# Pairing a minibinder with a Roadblock/LAMTOR2 domain

An exposed strand edge beside a helical surface poses two chemical problems at once. The strand's backbone amides and carbonyls need hydrogen-bond partners in a precise geometry, while the nearby nonpolar side chains need a cover of matching shape. The target here, a Roadblock/LAMTOR2 domain-containing protein, presented such a site to a 73-residue minibinder. All structures and effects were computed, not measured, with each effect judged by comparing predicted interfaces.

Target sequence: MTQFGGEIGLNPEDILRLEPEITYITNNSNIEAIALVTETGYQIAYAALPTYTVDSDALSGIASALLMTGKLTMNSVFQESLVEAIIRADNGYVVVTNAGRFVLVGAGRDIKNLMTTVKVFRIAAQRIESNFPVL

Starting binder: MLSEEEEKKVVKLLKKDFEILYKKINGEVSIDDIKIKIEEIKEDDDDKPELKAIIEVNGKKFTMILYYEKENQ

Computed backbone of the complex, before any changes:
Amino acid sequence: MTQFGGEIGLNPEDILRLEPEITYITNNSNIEAIALVTETGYQIAYAALPTYTVDSDALSGIASALLMTGKLTMNSVFQESLVEAIIRADNGYVVVTNAGRFVLVGAGRDIKNLMTTVKVFRIAAQRIESNFPVL
Amino acid sequence: MLSEEEEKKVVKLLKKDFEILYKKINGEVSIDDIKIKIEEIKEDDDDKPELKAIIEVNGKKFTMILYYEKENQ
């Protein structure tokens, strides 16, 4: 079951709208950990396979740094808006994307299906954005 | 297409940021040991445009991919 933080202004109806999108990702990809965070890096939701051992705070921190780096690069050099940032290695990956006023983060080891995972993530992020737009 | 000046700026920013990420995960690294090559920007399908960087550090290879949206005025 997904864990949700209660101190960031989410009411039960917001959680009902967010939880299905996390379930959509877990049902349609081989991703091993998912976090939903604020742009400042505060975790509002986290779900991971029992076998995934990376610390959730570390994942959130890496995601915040990666997103900030990607945003700065695209905005400063090209005046373009970042959609998502990915770091891939031989044995794993991290995907970070904007999801309205939140940031959606995923990590896993199945790099062979990475593009499928990115597309599933993008759909979920678009759905979250529709319900939680940036003002 | 990236100009040489834009590419140098991108590489500089990415090296600095990858150094920070690498140190958090793996410990010490010299920025001179981080080699980055920018690959093409893809603009032509139902995916978002992308900037891809191939990063090589101590015999390990990482790919950073940034998808973005063009802003038209």

In the starting model, the binder's third strand paired with the target strand running from Val83 to Arg88. The binder's first helix lay along target Ile62, Thr69, Thr73, Val77 and Phe78. Each mutant was made from, and compared with, the baseline, meaning the best design up to that point.

## The third strand and its trailing loop

The mutant carrying L2M and Y68H was predicted to be deleterious. Binder Leu2 had rested on target Phe78, and binder Tyr68, just past the third strand, on target Met74 and Glu80. A smaller, more polar histidine may have covered the methionine less well, but the mutant could not be placed reliably on the target, and neither swap was tested alone.

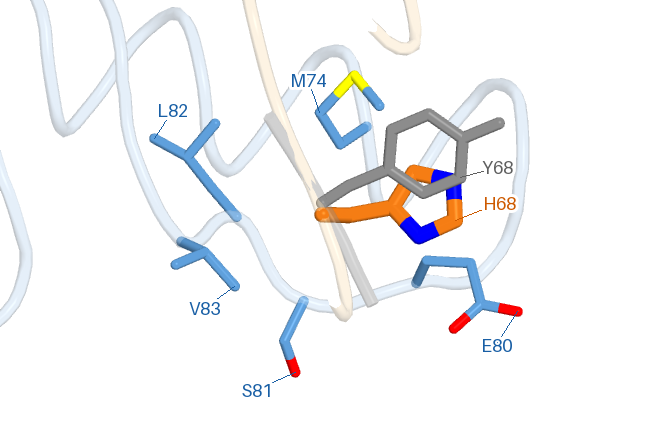
The Y68H swap near target Met74, Glu80 and Leu82, with the old side chain in gray, the new one in orange and target residues in blue. Only one of the repeated predictions is pictured each time, with dashes for its possible hydrogen bonds; the discussion ignores those that don't recur across predictions.

Combining D17E with L66V was also predicted to be deleterious. In the baseline, binder Asp17 hydrogen-bonded to target Thr69, while binder Leu66 reached from the strand to target Gly70, Met74, Leu82 and Ala85. Valine may have been too short for that nonpolar pocket, although no dependable model of the complex emerged to show it.

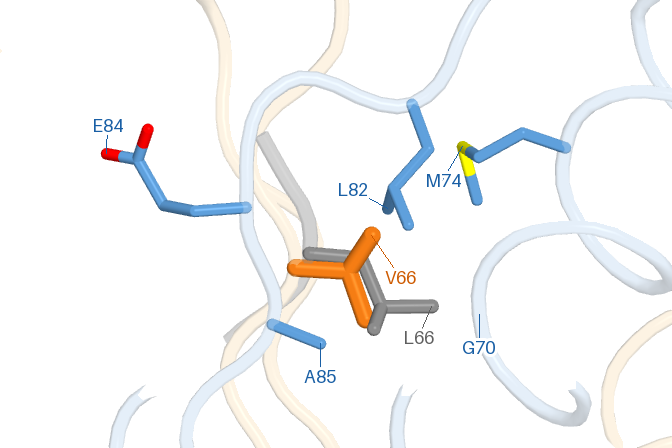
The binder's L66V swap among target Gly70, Met74, Leu82 and Ala85.

For E69P with E71K, the predicted effect was deleterious. Binder Glu69 had shared a backbone hydrogen bond with target Ser81, and binder Glu71 had hydrogen-bonded to target Glu80 and Ser81. Proline removed a backbone NH and lysine reversed a charge, but the binding geometry became uncertain, leaving the cause unresolved. The starting design remained the baseline.

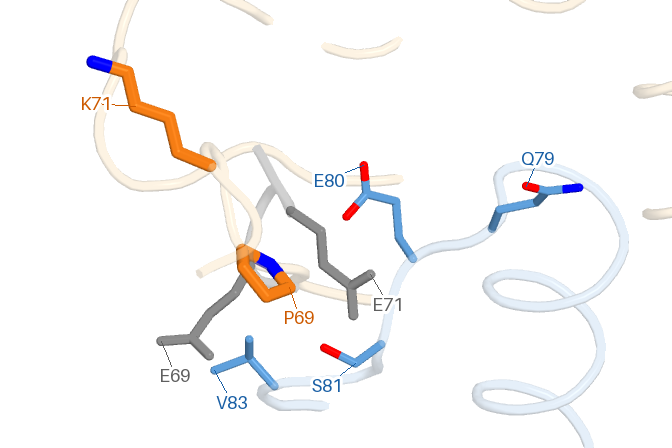
The E69P and E71K swaps beside target Glu80, Ser81 and Val83.

## The far end of the helix and the paired strand

L21I together with K24V was predicted to be strongly beneficial. Binder Leu21 had contacted target Ile62; isoleucine kept that contact and also reached target Leu66. Binder Lys24 had only grazed target Gly61, whereas valine settled against target Ala58 and Ile62. Compact, branched hydrocarbon side chains probably suited this nonpolar patch, though the share of each swap was unknown. Both entered the baseline.

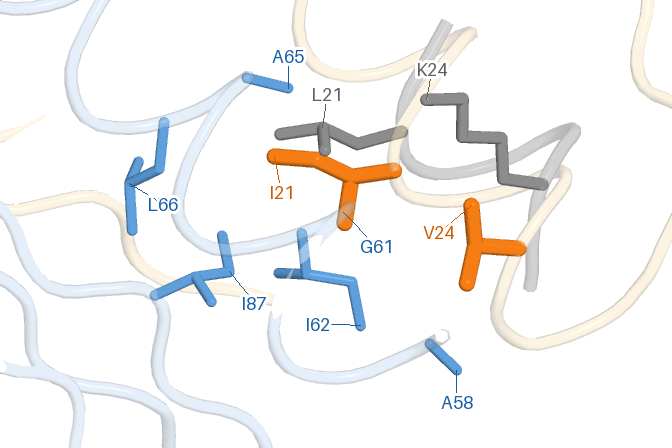
The L21I and K24V swaps facing target Ala58, Gly61, Ile62 and Leu66.

The triple mutant F62I, M64E and E69D was predicted to be deleterious. Binder Phe62 had lain against target Ala89, which isoleucine only brushed. Binder Met64 had contacted target Leu66 and Ile87, while glutamate retained only Ile87. Binder Asp69 preserved the backbone bond to target Ser81 and added contact with Val83. Elsewhere, binder Asp17 met target Leu66, and binder Val24 lost target Ile62. Thinner packing and a carboxylate in nonpolar surroundings were plausible costs.

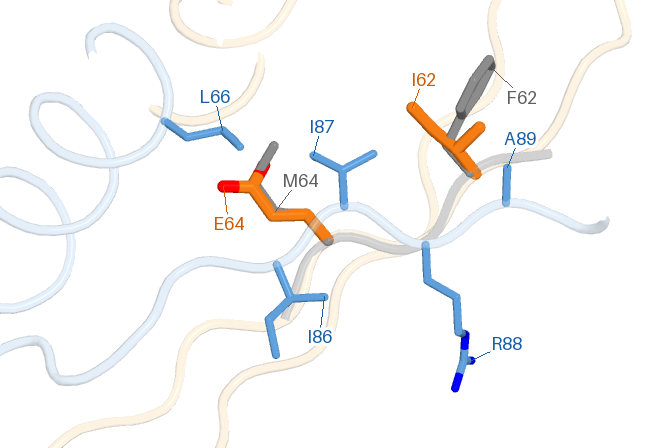
The M64E and F62I swaps near target Leu66, Ile87 and Ala89.

A strongly deleterious effect was predicted for F62L, T63N and Y67E together. Besides the contact of binder Phe62 with target Ala89, these sites supplied much of the strand pairing: binder Thr63 bonded to the backbone of target Arg88, and binder Tyr67 to those of target Val83 and Glu84. The tyrosine also covered target Ile86, Met115 and Val118. No reliable pose was obtained, but glutamate would seem poorly matched to that hydrophobic surface and to the neighboring Glu84.

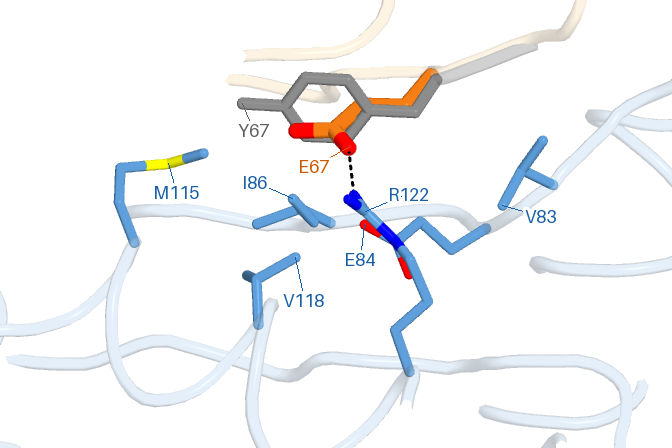
The Y67E swap with target Val83, Glu84, Ile86, Met115 and Val118.

## The helical face and the flanks of the strand

E6M with L51F was predicted to be neutral. Binder Met6 kept the glutamate's contact with target Val77 and added Phe78. On the binder's second strand, Phe51 kept the leucine's contact with target Phe78 and added Met74. However, binder Val10 and Leu13 both lost target Thr73, suggesting that the added bulk merely redistributed the packing. Neither swap was retained.

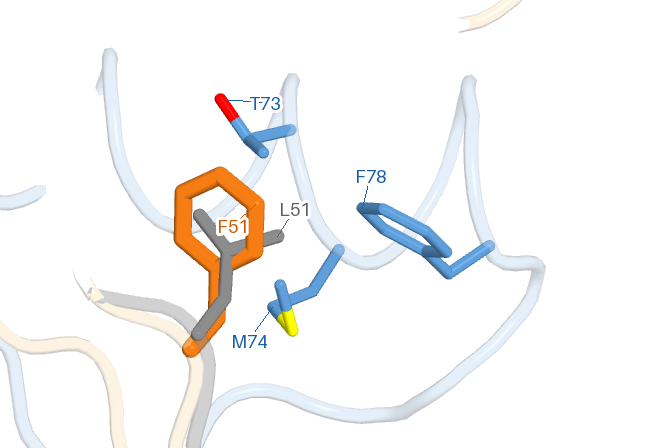
The L51F swap beside target Thr73, Met74 and Phe78.

The pair F62E and E69R was predicted to be strongly deleterious. One swap put a charge in place of the ring resting on target Ala89; the other reversed the charge of the residue bonded to target Ser81. Loss of nonpolar cover was a reasonable explanation, but the complex was too uncertain for new contacts to be read.

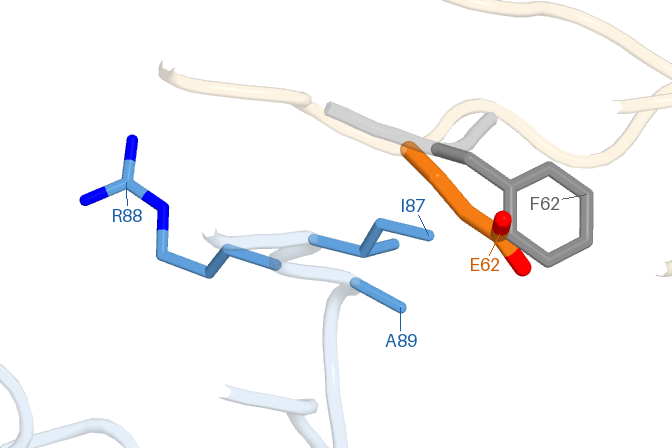
The F62E swap near target Ile87, Arg88 and Ala89.

Introducing V10A and F18G was likewise predicted to be strongly deleterious. Binder Val10 had spanned target Thr73, Val77 and Phe78, whereas alanine reached only Phe78. Binder Phe18 had leaned on target Ile87, and glycine made no persistent contact. Binder Ile21 picked up Ile87, but both it and binder Ile25 lost target Ile62. The truncations probably left gaps beneath the helix.

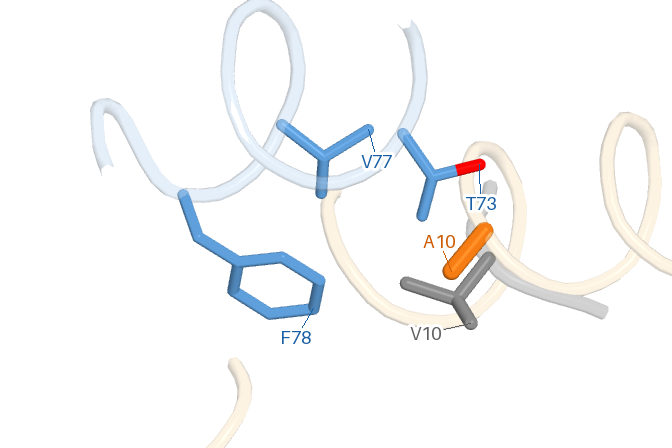
The V10A swap facing target Thr73, Val77 and Phe78.

With L13I, A53F and F62Y, the prediction was deleterious. Binder Leu13 had touched target Leu72 and Thr73, but isoleucine held only Leu72. Binder Phe53 scarcely reached Thr73, from a site where alanine had made no stable contact, and binder Tyr62 kept target Ala89 while adding Ile87. Binder Ile21 traded target Ile62 for Ala65, binder Lys48 lost target Val83, and binder Glu71 approached the like-charged target Glu80. These scattered changes did not single out one swap.

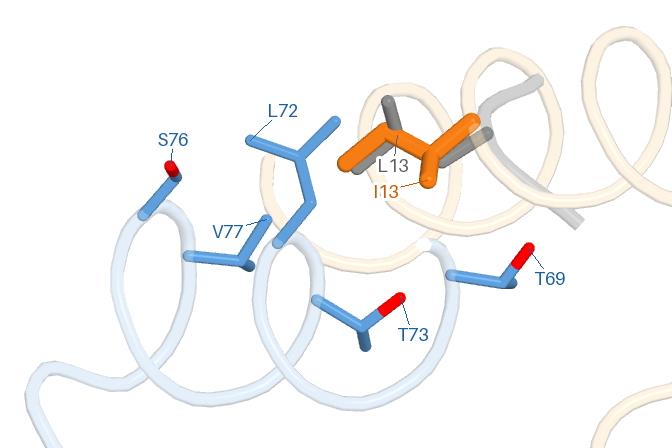
The L13I swap alongside target Thr69, Leu72 and Thr73.

The combination of K48L, F62Y and E69P was predicted to be beneficial. Binder Leu48 contacted target Val83 and Arg122, as lysine had, but without placing a positive charge near the arginine. Binder Tyr62 stayed on target Ala89. Binder Pro69 exchanged the backbone bond to target Ser81 for packing against Ser81 and Val83, while binder Lys70 lost its contact, and Glu71 its backbone bond, with target Glu80. Reduced repulsion or a stiffer loop may have outweighed those losses. All three swaps joined the baseline, although two had appeared in deleterious mutants with other partners.

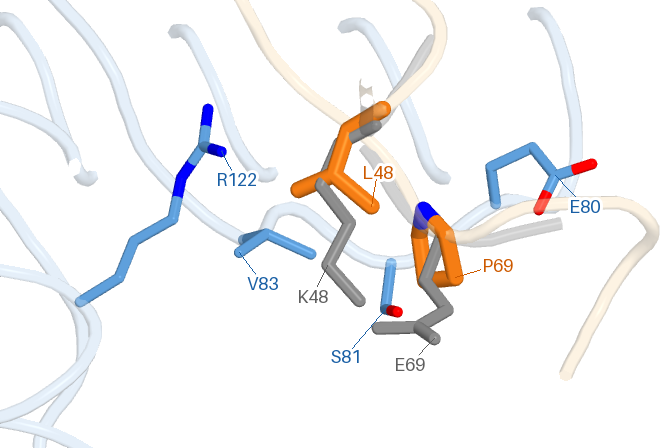
The E69P and K48L swaps with target Glu80, Ser81, Val83 and Arg122.

## The center of the interface

D17E, F18W and L66D were together predicted to be strongly deleterious. The original binder residues had engaged target Thr69, Ile87 and the pocket around Met74 and Leu82, respectively. The mutant had no trustworthy placement. Burying aspartate in a nonpolar pocket was the most evident chemical liability, though crowding by tryptophan could have contributed.

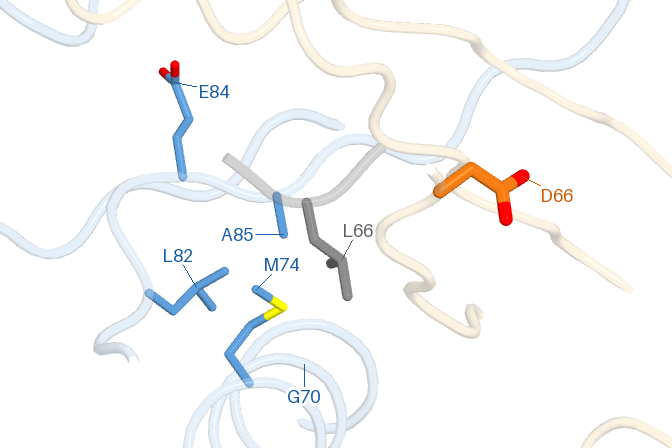
The binder's L66D swap, overlaid on the earlier design's pose, with target Gly70, Met74, Leu82 and Ala85.

The mutant bearing L66I and Y68L was predicted to be strongly deleterious as well. Binder Ile66 retained target Met74 and Leu82 but lost Gly70 and Ala85, and binder Leu68 retained target Met74 but lost Glu80. Binder Leu13 also parted from target Leu72, and binder Leu51 from target Met74. Because both replacements were hydrophobic, shape appeared to matter here in addition to polarity.

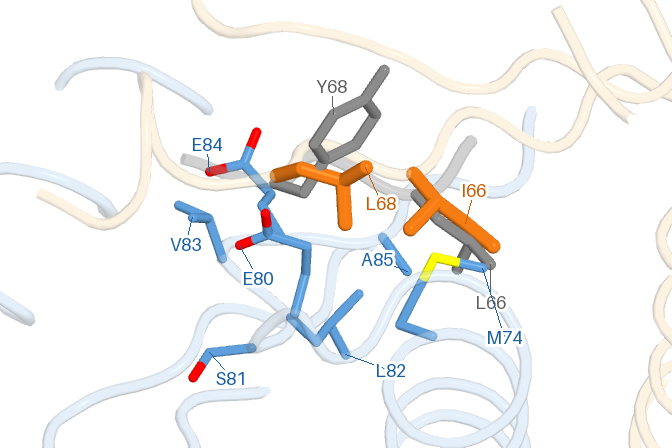
The binder's L66I and Y68L swaps near target Met74, Glu80, Leu82 and Ala85.

A deleterious effect was predicted for L51M with the reversion Y62F. In this baseline, binder Leu51 contacted target Met74 and Phe78, and methionine kept only Phe78. Either ring at binder position 62 rested on target Ala89. The lost Met74 contact was the visible difference, but a role for the tyrosine hydroxyl could not be excluded.

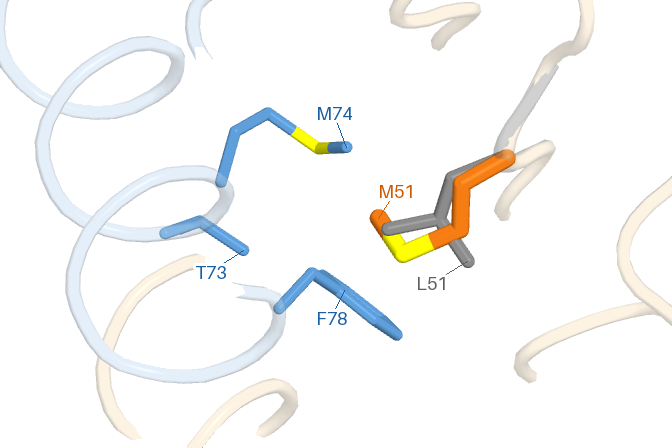
The L51M swap next to target Thr73, Met74 and Phe78.

D17G paired with Y67M was predicted to be beneficial. Binder Gly17 gave up the aspartate's hydrogen bond to target Thr69 and only skimmed Ala65 and Thr69. Binder Met67 preserved the backbone bonds to target Val83 and Glu84, and its packing shifted from Glu84 and Ile86 to Glu84 and Met115. Binder Leu14 gained target Thr73 and binder Ile65 gained target Ile86, while binder Ile21 lost target Ile62. The swaps may have let neighboring residues settle more favorably. Both were carried forward.

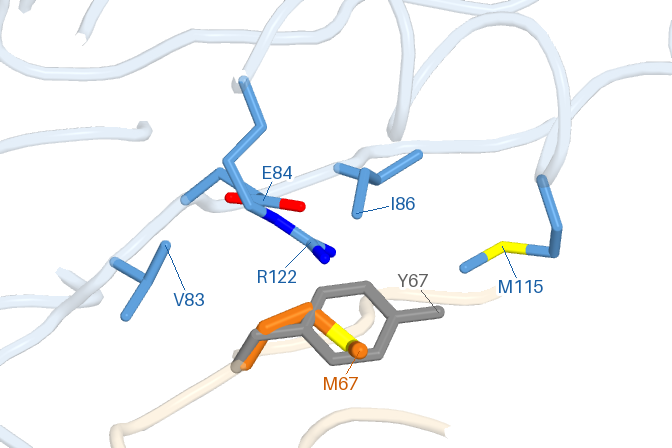
The Y67M swap among target Val83, Glu84, Ile86 and Met115.

For L13V with L14T, the predicted effect was strongly deleterious. Binder Val13 kept target Leu72 and Thr73 and added Thr69, but binder Thr14 made only glancing contact with Thr69 and with Thr73, against which leucine had rested. Binder Met64 lost target Leu66, and binder Leu51 gained target Phe78. These modest changes did not fully explain the size of the effect; adjacent β-branched residues may also have strained the helix.

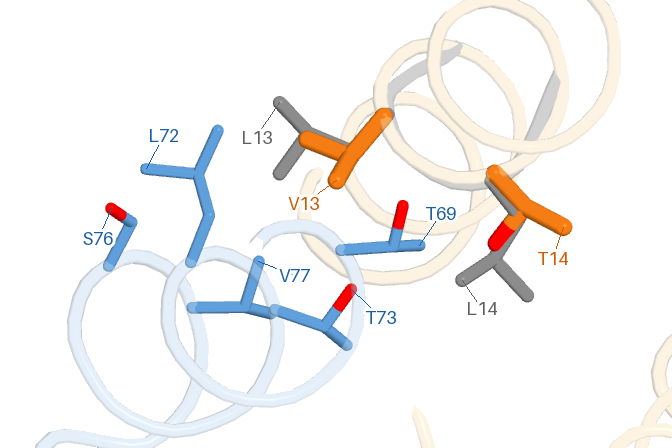
The L13V and L14T swaps facing target Thr69, Leu72 and Thr73.

## The assembled interface

The best design overall: MLSEEEEKKVVKLLKKGFEIIYKVINGEVSIDDIKIKIEEIKEDDDDLPELKAIIEVNGKKYTMILMYPKENQ

This design carried D17G, L21I, K24V, K48L, F62Y, Y67M and E69P. Together, the swaps were predicted to be strongly beneficial relative to the start, and the interface was modelled with confidence.

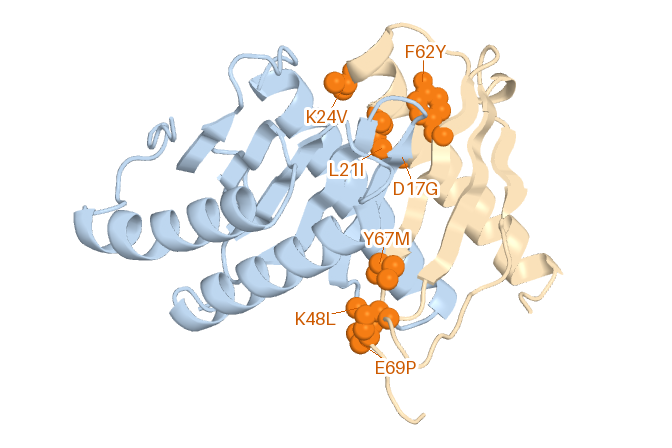
The whole final complex, with the target in pale blue, the binder in pale orange and side chains differing from the start as orange spheres.

The predictions favored a binder strand whose backbone at positions 63, 65 and 67 paired with target Arg88, Ile86, Glu84 and Val83. Its preferred side chains were an aromatic ring at 62 over target Ala89, methionine at 64 against target Leu66 and Ile87, leucine at 66 in the pocket by target Met74 and Leu82, and methionine at 67 toward target Met115. In the binder's loops, Tyr68 covered target Met74, Leu48 and Pro69 met target Val83, and Asp47, never varied, formed a salt bridge with target Arg122.

Along the helical surface, the predictions favored continuous nonpolar cover: binder Val10, Leu13 and Leu14 around target Thr73, binder Leu51 on target Met74, binder Phe18 on the adjoining target Ile87, and binder Ile21 and Val24 over the patch from target Ala58 to Leu66. The hydrogen bonds from binder positions 17 and 69 were dispensable in the right combinations. The predictions argued against acidic residues at binder positions 62, 64, 66 and 67, truncation at 10 and 18, and β-branched replacements for the leucines at 13, 14 and 66. Because every mutant combined swaps, each of these preferences remained an inference.